Designing a minibinder for a bacterial DUF962 domain-containing protein

Target, the DUF962 domain-containing protein: MKATTSRAFRQKHINTYSYADFDNFEDYFLYLHLNQDVLRMHFFGSFVSIPLLPWALWMSCYQHQFWPLVLYLGLYYGCGFSSHFLCDGRVSKTTPDYGPSYFYVINLNFRILAGKMKEYERNYFEKYPHTLWVYDKNLEPPAGVIGGGR

Starting binder, 93 residues long: MSLKEELDKIIKEYEELIKKAPKDALIIFKAMLDFALFLLKLMKKELDDAEENNGFIPFLKIVVILTKESLEFYKKIFENKDLFKEFFKKEEN

Folding the sequences together gives this model.
């Protein structure tokens, strides 16, 4: 979805909801990726790296220059990871082995590619409408939440 | 030059390269060019909805630079077949 709240607002409030507030990890994962620009960085970071790989390998193997391979790895692994800080101001507590996370990234990327992302988001909006105030400036927090009852 | 104008320029350059691709270039490299062109066009479309001061705009500037380097690499391959024989179908006697 398009985030209409500021980065500073999302930085302050995005951790209002944790994994425990969702039915499963997939729903929590989608909550963290609702910002359209976070989705864009995941999608393009993953897919743009693919056509760059022949160039990066050629530079490494034949020109003995490794910096394109470092940039390739930075795009593939780094852009999605850094997007949460750059776009939403979220500093994730590092926990080992979120192995399922890259399956969910792959799922999001292929939903975007197939044009099915809006349908997937709509199901989230129906299930967790009380979380959307973090991203939508026109929504008020629920009563009893920080800033709620305003 | 604006980022949208840079995207238009690199898109046109990719279109011309694909059009000029030798028939005997390996299909995997032609597919990589087609995919890169698809992604560049999609990035241009997404630029209209991007939040100005987030990570996507600086990221897109970096992507334009890298796709231009990749374009020059593919141009070099297609123009210098004798130096890059492994990127083309082998001739049979």
């Amino acid at each position: 979805m398009k985030a209409t709240t500021s980065r500073a607002f999302r930085q302050k409030h995005i951790n209002t909801y944790s994994y425990a507030d969702f039915d499963n990890f997939e729903d929590y994962f989608l909550y963290l990726h609702l910002n359209q620009d976070v989705l864009r960085m995941h999608f393009f970071g993953s897919f743009v790296s693919i056509p760059l790989l022949p160039w990066a390998l050629w530079m490494s193997c034949y020109q003995h220059q490794f910096w394109p391979l470092v940039l390739y790895l930075g795009l593939y692994y780094g852009c999605g990871f850094s997007s949460h800080f750059l776009c939403d101001g979220r500093v994730s507590k590092t926990t080992p082995d979120y192995g399922p996370s890259y399956f969910y990234v792959i799922n999001l990327n292929f939903r975007i590619l197939a044009g099915k992302m809006k349908e997937y988001e709509r199901n989230y909006f129906e299930k967790y409408p009380h979380t959307l105030w973090v991203y939508d400036k026109n929504l008020e927090p629920p009563a009893g939440v920080i800033g709620g009852g305003r | 030059m604006s980022l949208k104008e840079e995207l238009d320029k690199i898109i046109k350059e990719y279109e011309e390269l694909i059009k000029k691709a030798p028939k005997d270039a390996l299909i995997i490299f032609k597919a990589m060019l087609d995919f890169a062109l698809f992604l560049l066009k999609l990035m241009k479309k997404e630029l209209d909805d991007a939040e100005e001061n987030n990570g996507f705009i600086p990221f897109l500037k970096i992507v334009v630079i890298l796709t231009k380097e990749s374009l020059e690499f593919y141009k070099k391959i297609f123009e210098n077949k004798d130096l890059f024989k492994e990127f083309f179908k082998k001739e049979e006697n």

The site is a mostly hydrophobic, helical surface. Binder helix 2 runs across target Phe43, Phe44, Phe47, Val48, Pro51 and Pro54, while helix 3 shares several of these and reaches target Trp55, Trp58 and Leu75. Target Asp37 and Arg40 form a charged edge near the loop joining these binder helices. All structures and outcomes here come from a predictive model rather than measurement, so real binding may differ. Each change is made to the binder, on the running best.

1. Problem: What does p.Phe56Tyr, early in helix 3, do to the starting binder? Solution: Predicted binding is reduced, so Phe56 stays. Both rings lie against target Arg40 and Phe44, and tyrosine also reaches target Asp37. Its hydroxyl may cost more to withdraw from water than the added contact repays.

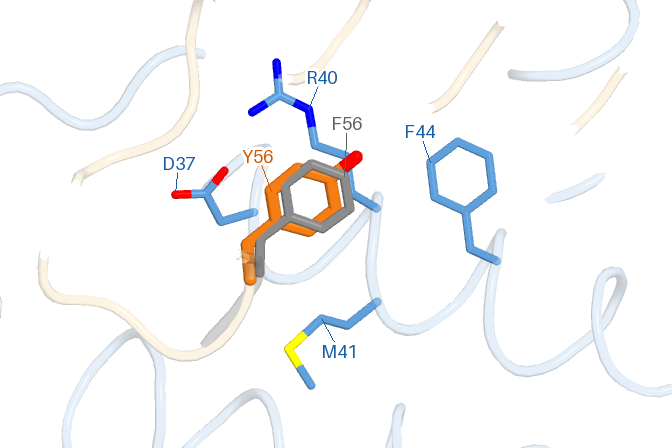
The change p.Phe56Tyr, with the old side chain gray, the new one orange, and target Asp37, Arg40, Met41 and Phe44 blue. Only one of the repeated predictions is pictured each time, with dashes for its possible hydrogen bonds; the text follows the consensus of the predictions, so the two can differ.

2. Problem: How does p.Asp48Glu in helix 2 fare alongside p.Gly55Ser and p.Ile77Ala in helix 3? Solution: The design is predicted to bind far worse and is dropped. Binder positions 48 and 77 make no lasting target contact in either form. Gly55 grazes target Met41, Leu86 and Cys87; serine trades Met41 for Asp37, and binder Phe59 loses target Leu75. Helix 3 may have shifted, but no single change can be blamed.

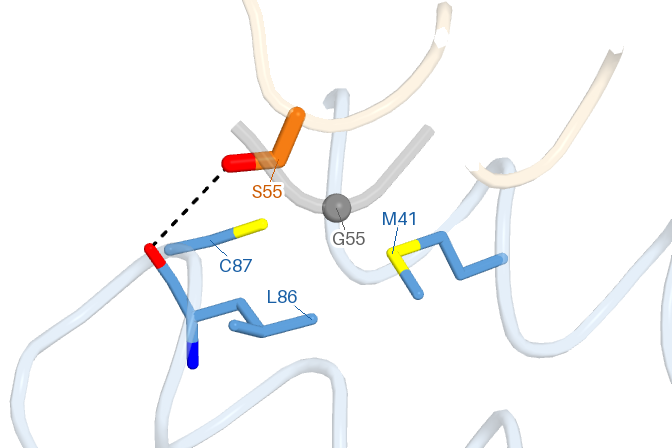
The change p.Gly55Ser beside target Met41, Leu86 and Cys87.

3. Problem: What follows from p.Glu51Val, in the loop between helices 2 and 3? Solution: Predicted binding is improved, and this becomes the running best. Binder Glu51 forms a salt bridge with target Arg10 but also sits near the negative charge of target Asp37. Neutral valine only brushes Asp37, so relief from repulsion plausibly outweighs the lost bridge in this version of the loop.

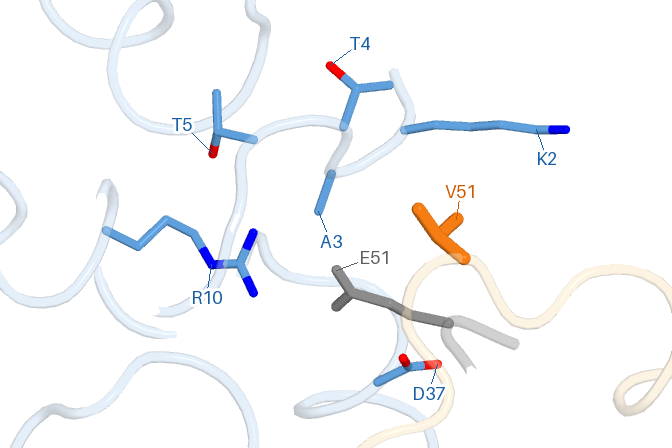
The change p.Glu51Val with target residues including Lys2, Arg10 and Asp37.

4. Problem: With Val51 in place, what does p.Gly55Ser do alone? Solution: It is strongly disfavored by the calculation and is not kept. Serine, like glycine, skims target Leu86 and Cys87. Elsewhere, binder Phe35 gains target Pro51, but binder Met43 and Phe59 lose target Val48 and Leu75, respectively. With this loop, even a small side chain at the start of helix 3 seems to unsettle packing farther along.

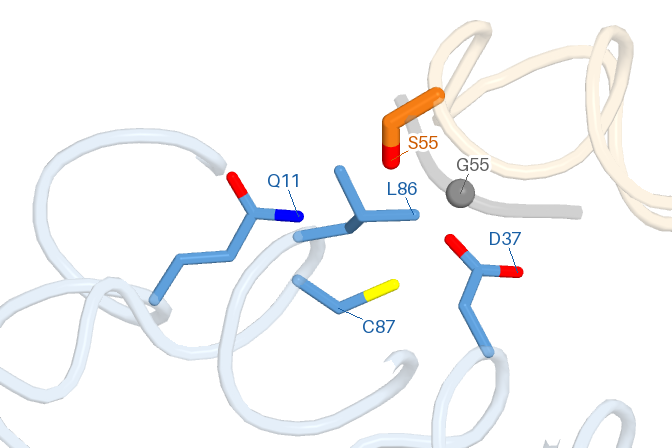
The change p.Gly55Ser near target Gln11, Asp37, Leu86 and Cys87, with the old binder laid onto the new pose.

5. Problem: What if the loop changes p.Val51Glu and p.Asn54Ser accompany p.Gly55Ser? Solution: The design is predicted to bind better, and all three enter the running best. Binder Asn54 only grazes target Arg7 and Leu86, whereas Ser54 hydrogen-bonds to target Asp37. Binder position 51 now brushes target Ala3 instead of Asp37, and Ser55 lightly meets target Asp37, Leu86 and Cys87. The altered loop may accommodate Ser55 while holding the restored glutamate away from like charge, though the credit belongs to the combination.

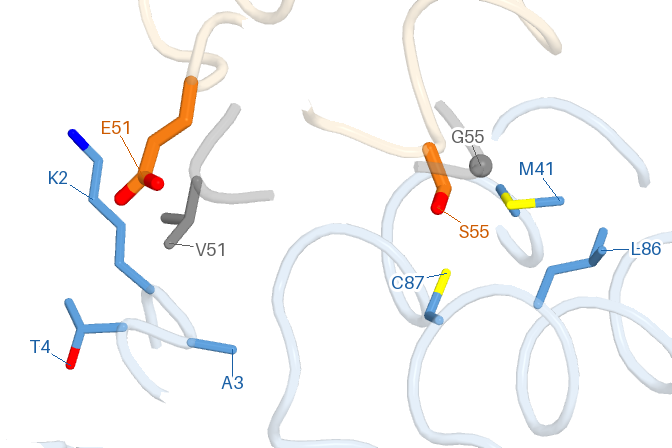
The changes p.Gly55Ser and p.Val51Glu with target residues including Ala3, Met41, Leu86 and Cys87.

6. Problem: How does helix 3 respond to p.Phe56Leu? Solution: Predicted binding is greatly reduced, and Phe56 is retained. Leucine still meets target Arg40 but loses target Phe44, and added packing between binder Glu46 and target Arg40 does not compensate. Together with the tyrosine result, this suggests that the position suits an aromatic ring without a polar tip.

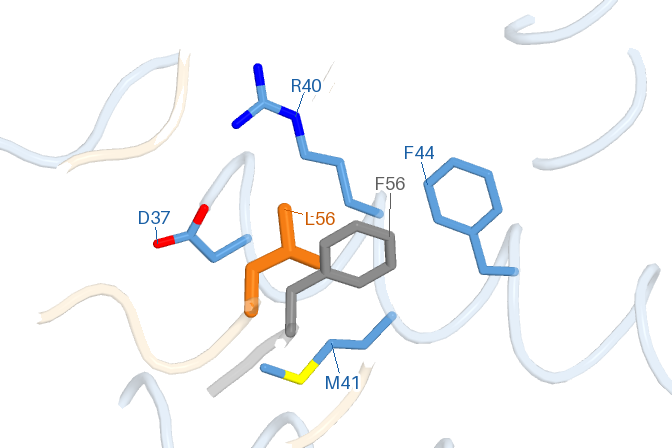
The change p.Phe56Leu among target Asp37, Arg40, Met41 and Phe44.

7. Problem: What comes of pairing p.Glu46Trp in helix 2 with p.Lys76Ile in helix 3? Solution: The pair is predicted to diminish binding sharply and is discarded. Binder Glu46 forms a salt bridge with target Arg40 and rests against target Phe44. Tryptophan touches both, plus target Phe43 and Ile112, but cannot pair charges. Binder position 76 loses its faint touch on target Trp58, while binder Met43 and Leu66 part from target Val48 and Trp55. Lost charge pairing and added bulk are plausible causes, though neither change is tested alone.

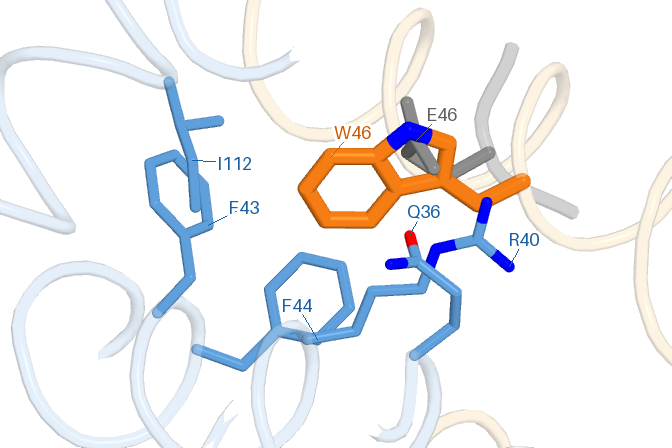
The change p.Glu46Trp with target Gln36, Arg40, Phe43, Phe44 and Ile112.

8. Problem: What happens when p.Ile57Val and p.Ile77Ala shorten side chains in helix 3? Solution: The pair is favored by the calculation and joins the running best. Neither position holds a steady contact with the target before or after, yet binder Phe87 in helix 4 now meets target Tyr62. The helices may settle differently against each other, but direct contacts at the changed positions do not explain the gain.

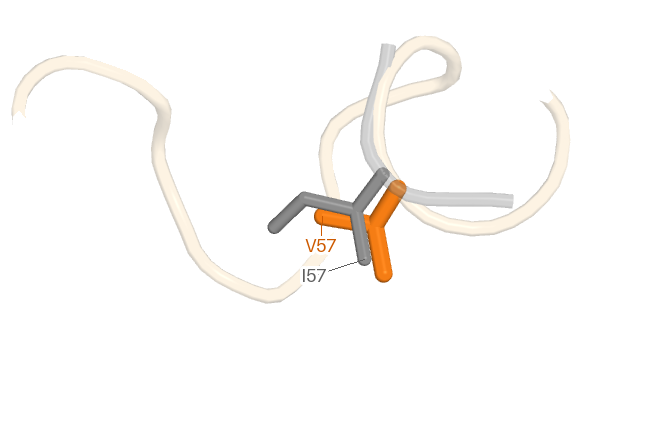
The change p.Ile57Val, with no target residue close enough to be drawn.

9. Problem: What is the effect of p.Ser54Arg in the loop? Solution: The design is predicted to bind much worse, so Ser54 remains. In the running best, serine only brushes target Asp37. Arginine might seem a natural partner for that acid, but it finds no stable contact. Binder Met32, Phe59 and Phe87 also lose target Pro51, Leu75 and Tyr62, respectively, suggesting a disturbance well beyond the loop.

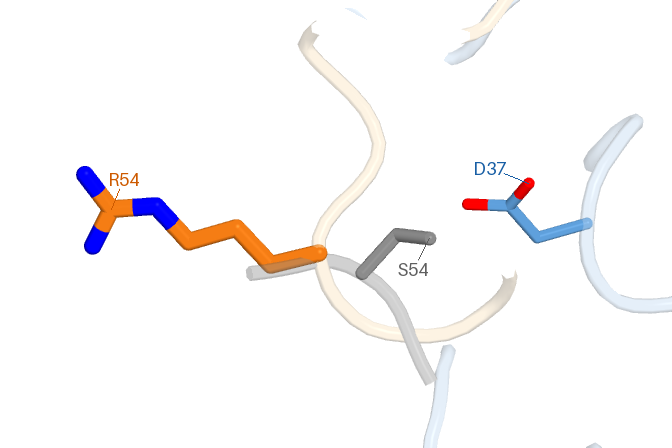
The change p.Ser54Arg with target Asp37.

10. Problem: How does p.Tyr74Glu, late in helix 3, turn out? Solution: Predicted binding is reduced, and Tyr74 stays. Tyrosine donates a hydrogen bond to the backbone of target Pro51; charged glutamate cannot, and hardly reaches that residue. Binder Ser70 loses its own bond to the same backbone. Binder Leu39 replaces Met32 against target Pro51, and binder Phe87 moves from target Tyr62 to Pro54. The lost hydrogen bonds are a likely cost.

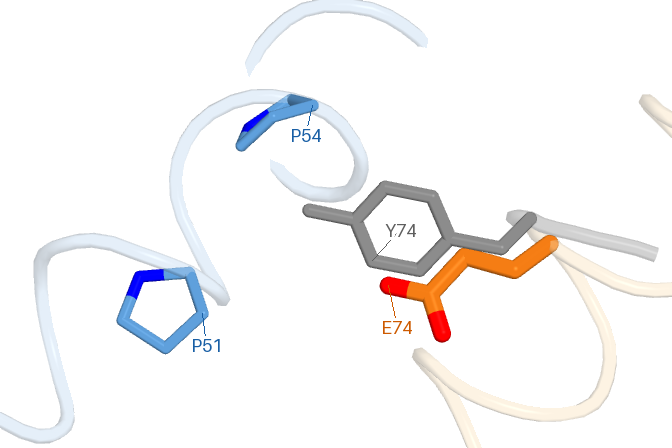
The change p.Tyr74Glu beside target Pro51 and Pro54.

11. Problem: What do p.Phe35Tyr and p.Glu46Gln do together in helix 2? Solution: They are strongly disfavored by the calculation, and neither is kept. In the running best, Phe35 lies against target Phe47 and Ile50, and Glu46 pairs with target Arg40. The variant cannot be placed reliably, so its contacts are unknown. A hydroxyl in a hydrophobic patch, a missing charge, or both could be responsible.

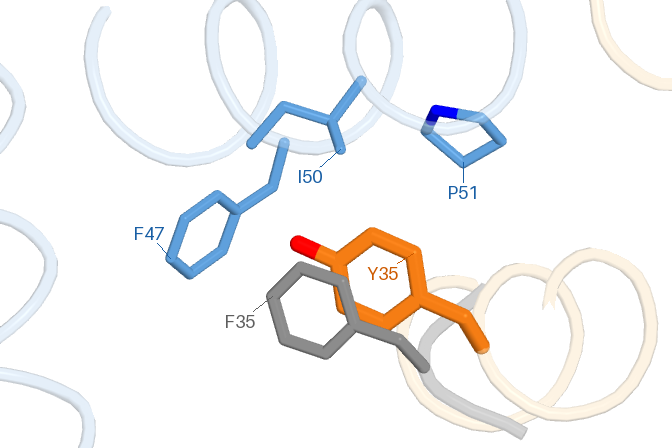
The change p.Phe35Tyr with target Phe47, Ile50 and Pro51.

12. Problem: What does p.Val63Ala do within helix 3? Solution: It is predicted to diminish binding, so Val63 remains. Valine nestles against target Val48, whereas alanine makes no lasting contact, and binder Leu66 also loses target Trp55. Removing the branched side chain probably leaves a gap in the hydrophobic interface.

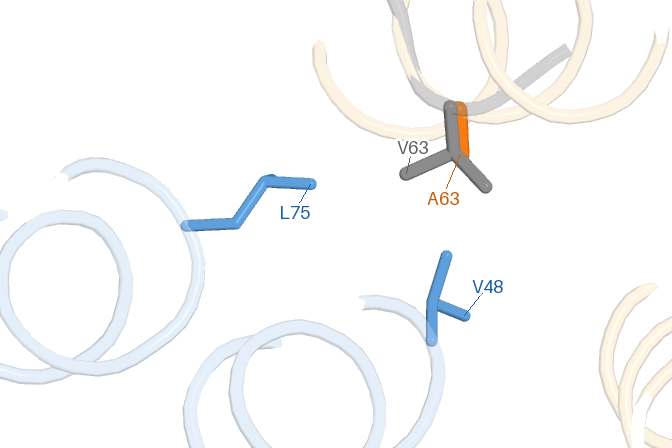
The change p.Val63Ala near target Val48 and Leu75.

13. Problem: How does p.Glu46Ala in helix 2 combine with p.Phe56Asp and p.Phe59Ile in helix 3? Solution: Predicted binding is greatly reduced, and the running best stands. All three original residues touch target Phe44, with binder Glu46 and Phe56 also engaging target Arg40. No trustworthy arrangement emerges for the variant. Stripping rings and a salt bridge from one patch probably undermines it, but the individual costs cannot be separated.

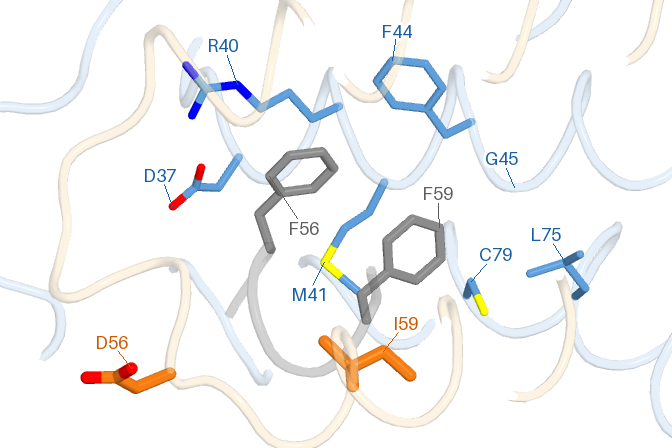
The changes p.Phe59Ile and p.Phe56Asp, laid onto the earlier design's pose, with target residues including Arg40, Phe44, Leu75 and Cys79.

14. Problem: What about p.Phe59Ile with p.Glu69Phe, both in helix 3? Solution: The design is predicted to bind far worse and is set aside. Binder Phe59 sits among target Met41, Phe44, Leu75 and Cys79, while Glu69 leans on target Trp55. The variant's position on the target is too uncertain to read. Isoleucine may fill that pocket poorly, though the new ring at binder position 69 could also contribute.

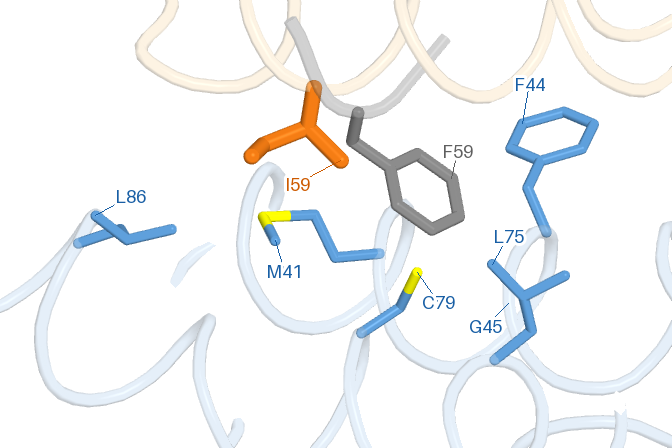
The change p.Phe59Ile with target residues including Met41, Phe44, Leu75 and Cys79.

15. Problem: What results from p.Met43Ile and p.Glu46Phe in helix 2, plus p.Ala50Asp in the loop? Solution: The set is heavily disfavored by the calculation and is dropped. Beforehand, binder Met43 covers target Phe44 and Val48, Glu46 pairs with target Arg40, and Ala50 grazes that arginine. The new contacts cannot be assigned with confidence. Losing the salt bridge or methionine's flexibility may matter, and an acid at binder position 50 does not rescue the design.

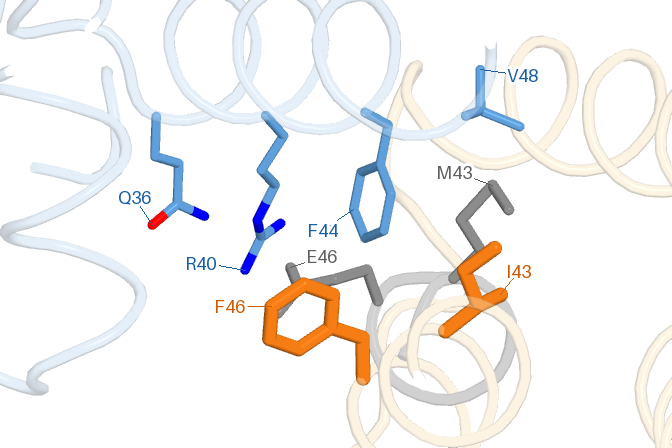
The changes p.Glu46Phe and p.Met43Ile with target Gln36, Arg40, Phe44 and Val48.

16. Problem: How does p.Leu66Pro fare midway along helix 3? Solution: Predicted binding is reduced, so Leu66 stays. Leucine contacts target Leu52 and Trp55; proline keeps Leu52 and exchanges Trp55 for Leu75. Binder Phe59 and Phe87 lose target Leu75 and Tyr62, and binder Ser70 loses its hydrogen bond to target Pro51. Proline lacks the backbone hydrogen that a helix uses for bonding, so distortion may explain these scattered losses.

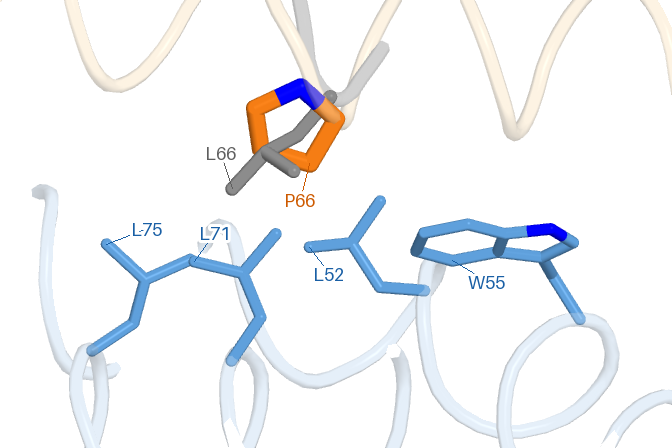
The change p.Leu66Pro among target Leu52, Trp55, Leu71 and Leu75.

17. Problem: How does p.Leu66Met fare at the same position? Solution: Predicted binding is essentially unchanged, and the running best keeps leucine. Methionine holds target Leu52 and gives up Trp55 for Leu71 and Leu75. A flexible hydrophobic side chain that suits a helix apparently finds equivalent packing here.

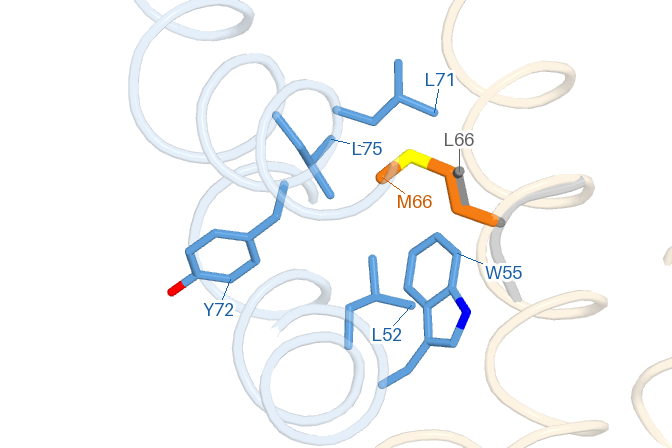
The change p.Leu66Met among target Leu52, Trp55, Leu71, Tyr72 and Leu75.

The overall best is design 8, which has a confidently modelled interface and is predicted to bind far better than the start. It carries p.Asn54Ser, p.Gly55Ser, p.Ile57Val and p.Ile77Ala, with position 51 back at glutamate.

Final binder: MSLKEELDKIIKEYEELIKKAPKDALIIFKAMLDFALFLLKLMKKELDDAEENSSFVPFLKIVVILTKESLEFYKKAFENKDLFKEFFKKEEN

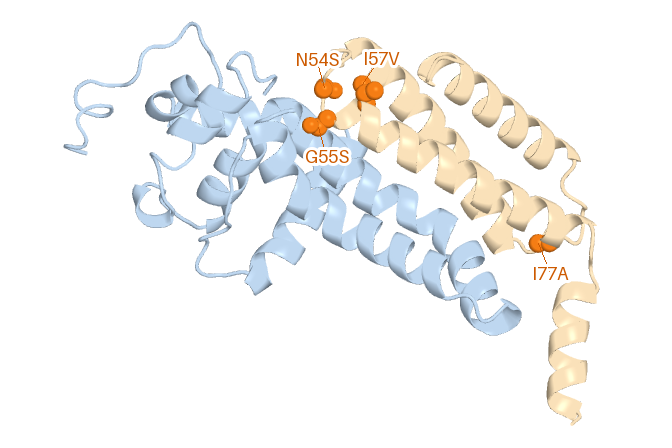
The whole final complex, with the target pale blue, the binder pale orange, and side chains that differ from the start as orange spheres.

For this target, the predictions favor a broad hydrophobic face with well-placed polar anchors. Binder Phe35, Leu39 and Met43 cover the stretch from target Phe43 to Ile50, and binder Phe73 meets target Pro54, Trp55 and Trp58. Single changes support phenylalanine at binder position 56 against target Phe44, valine at 63 against target Val48, leucine or methionine at 66 against target Leu52, and tyrosine at 74 bonding to the backbone of target Pro51. Binder Phe59 in its pocket and Glu46 opposite target Arg40 also appear important, though they are only changed in combinations.

Near the charged edge, the predictions favor treating the binder's loop and the start of helix 3 as a unit: Ser55, which in the final model hydrogen-bonds to the backbone of target Leu86, is favored only in designs that also carry Ser54. They disfavor arginine at binder position 54, proline at 66, glutamate at 74, an added hydroxyl at 56, and smaller side chains at 56 or 63.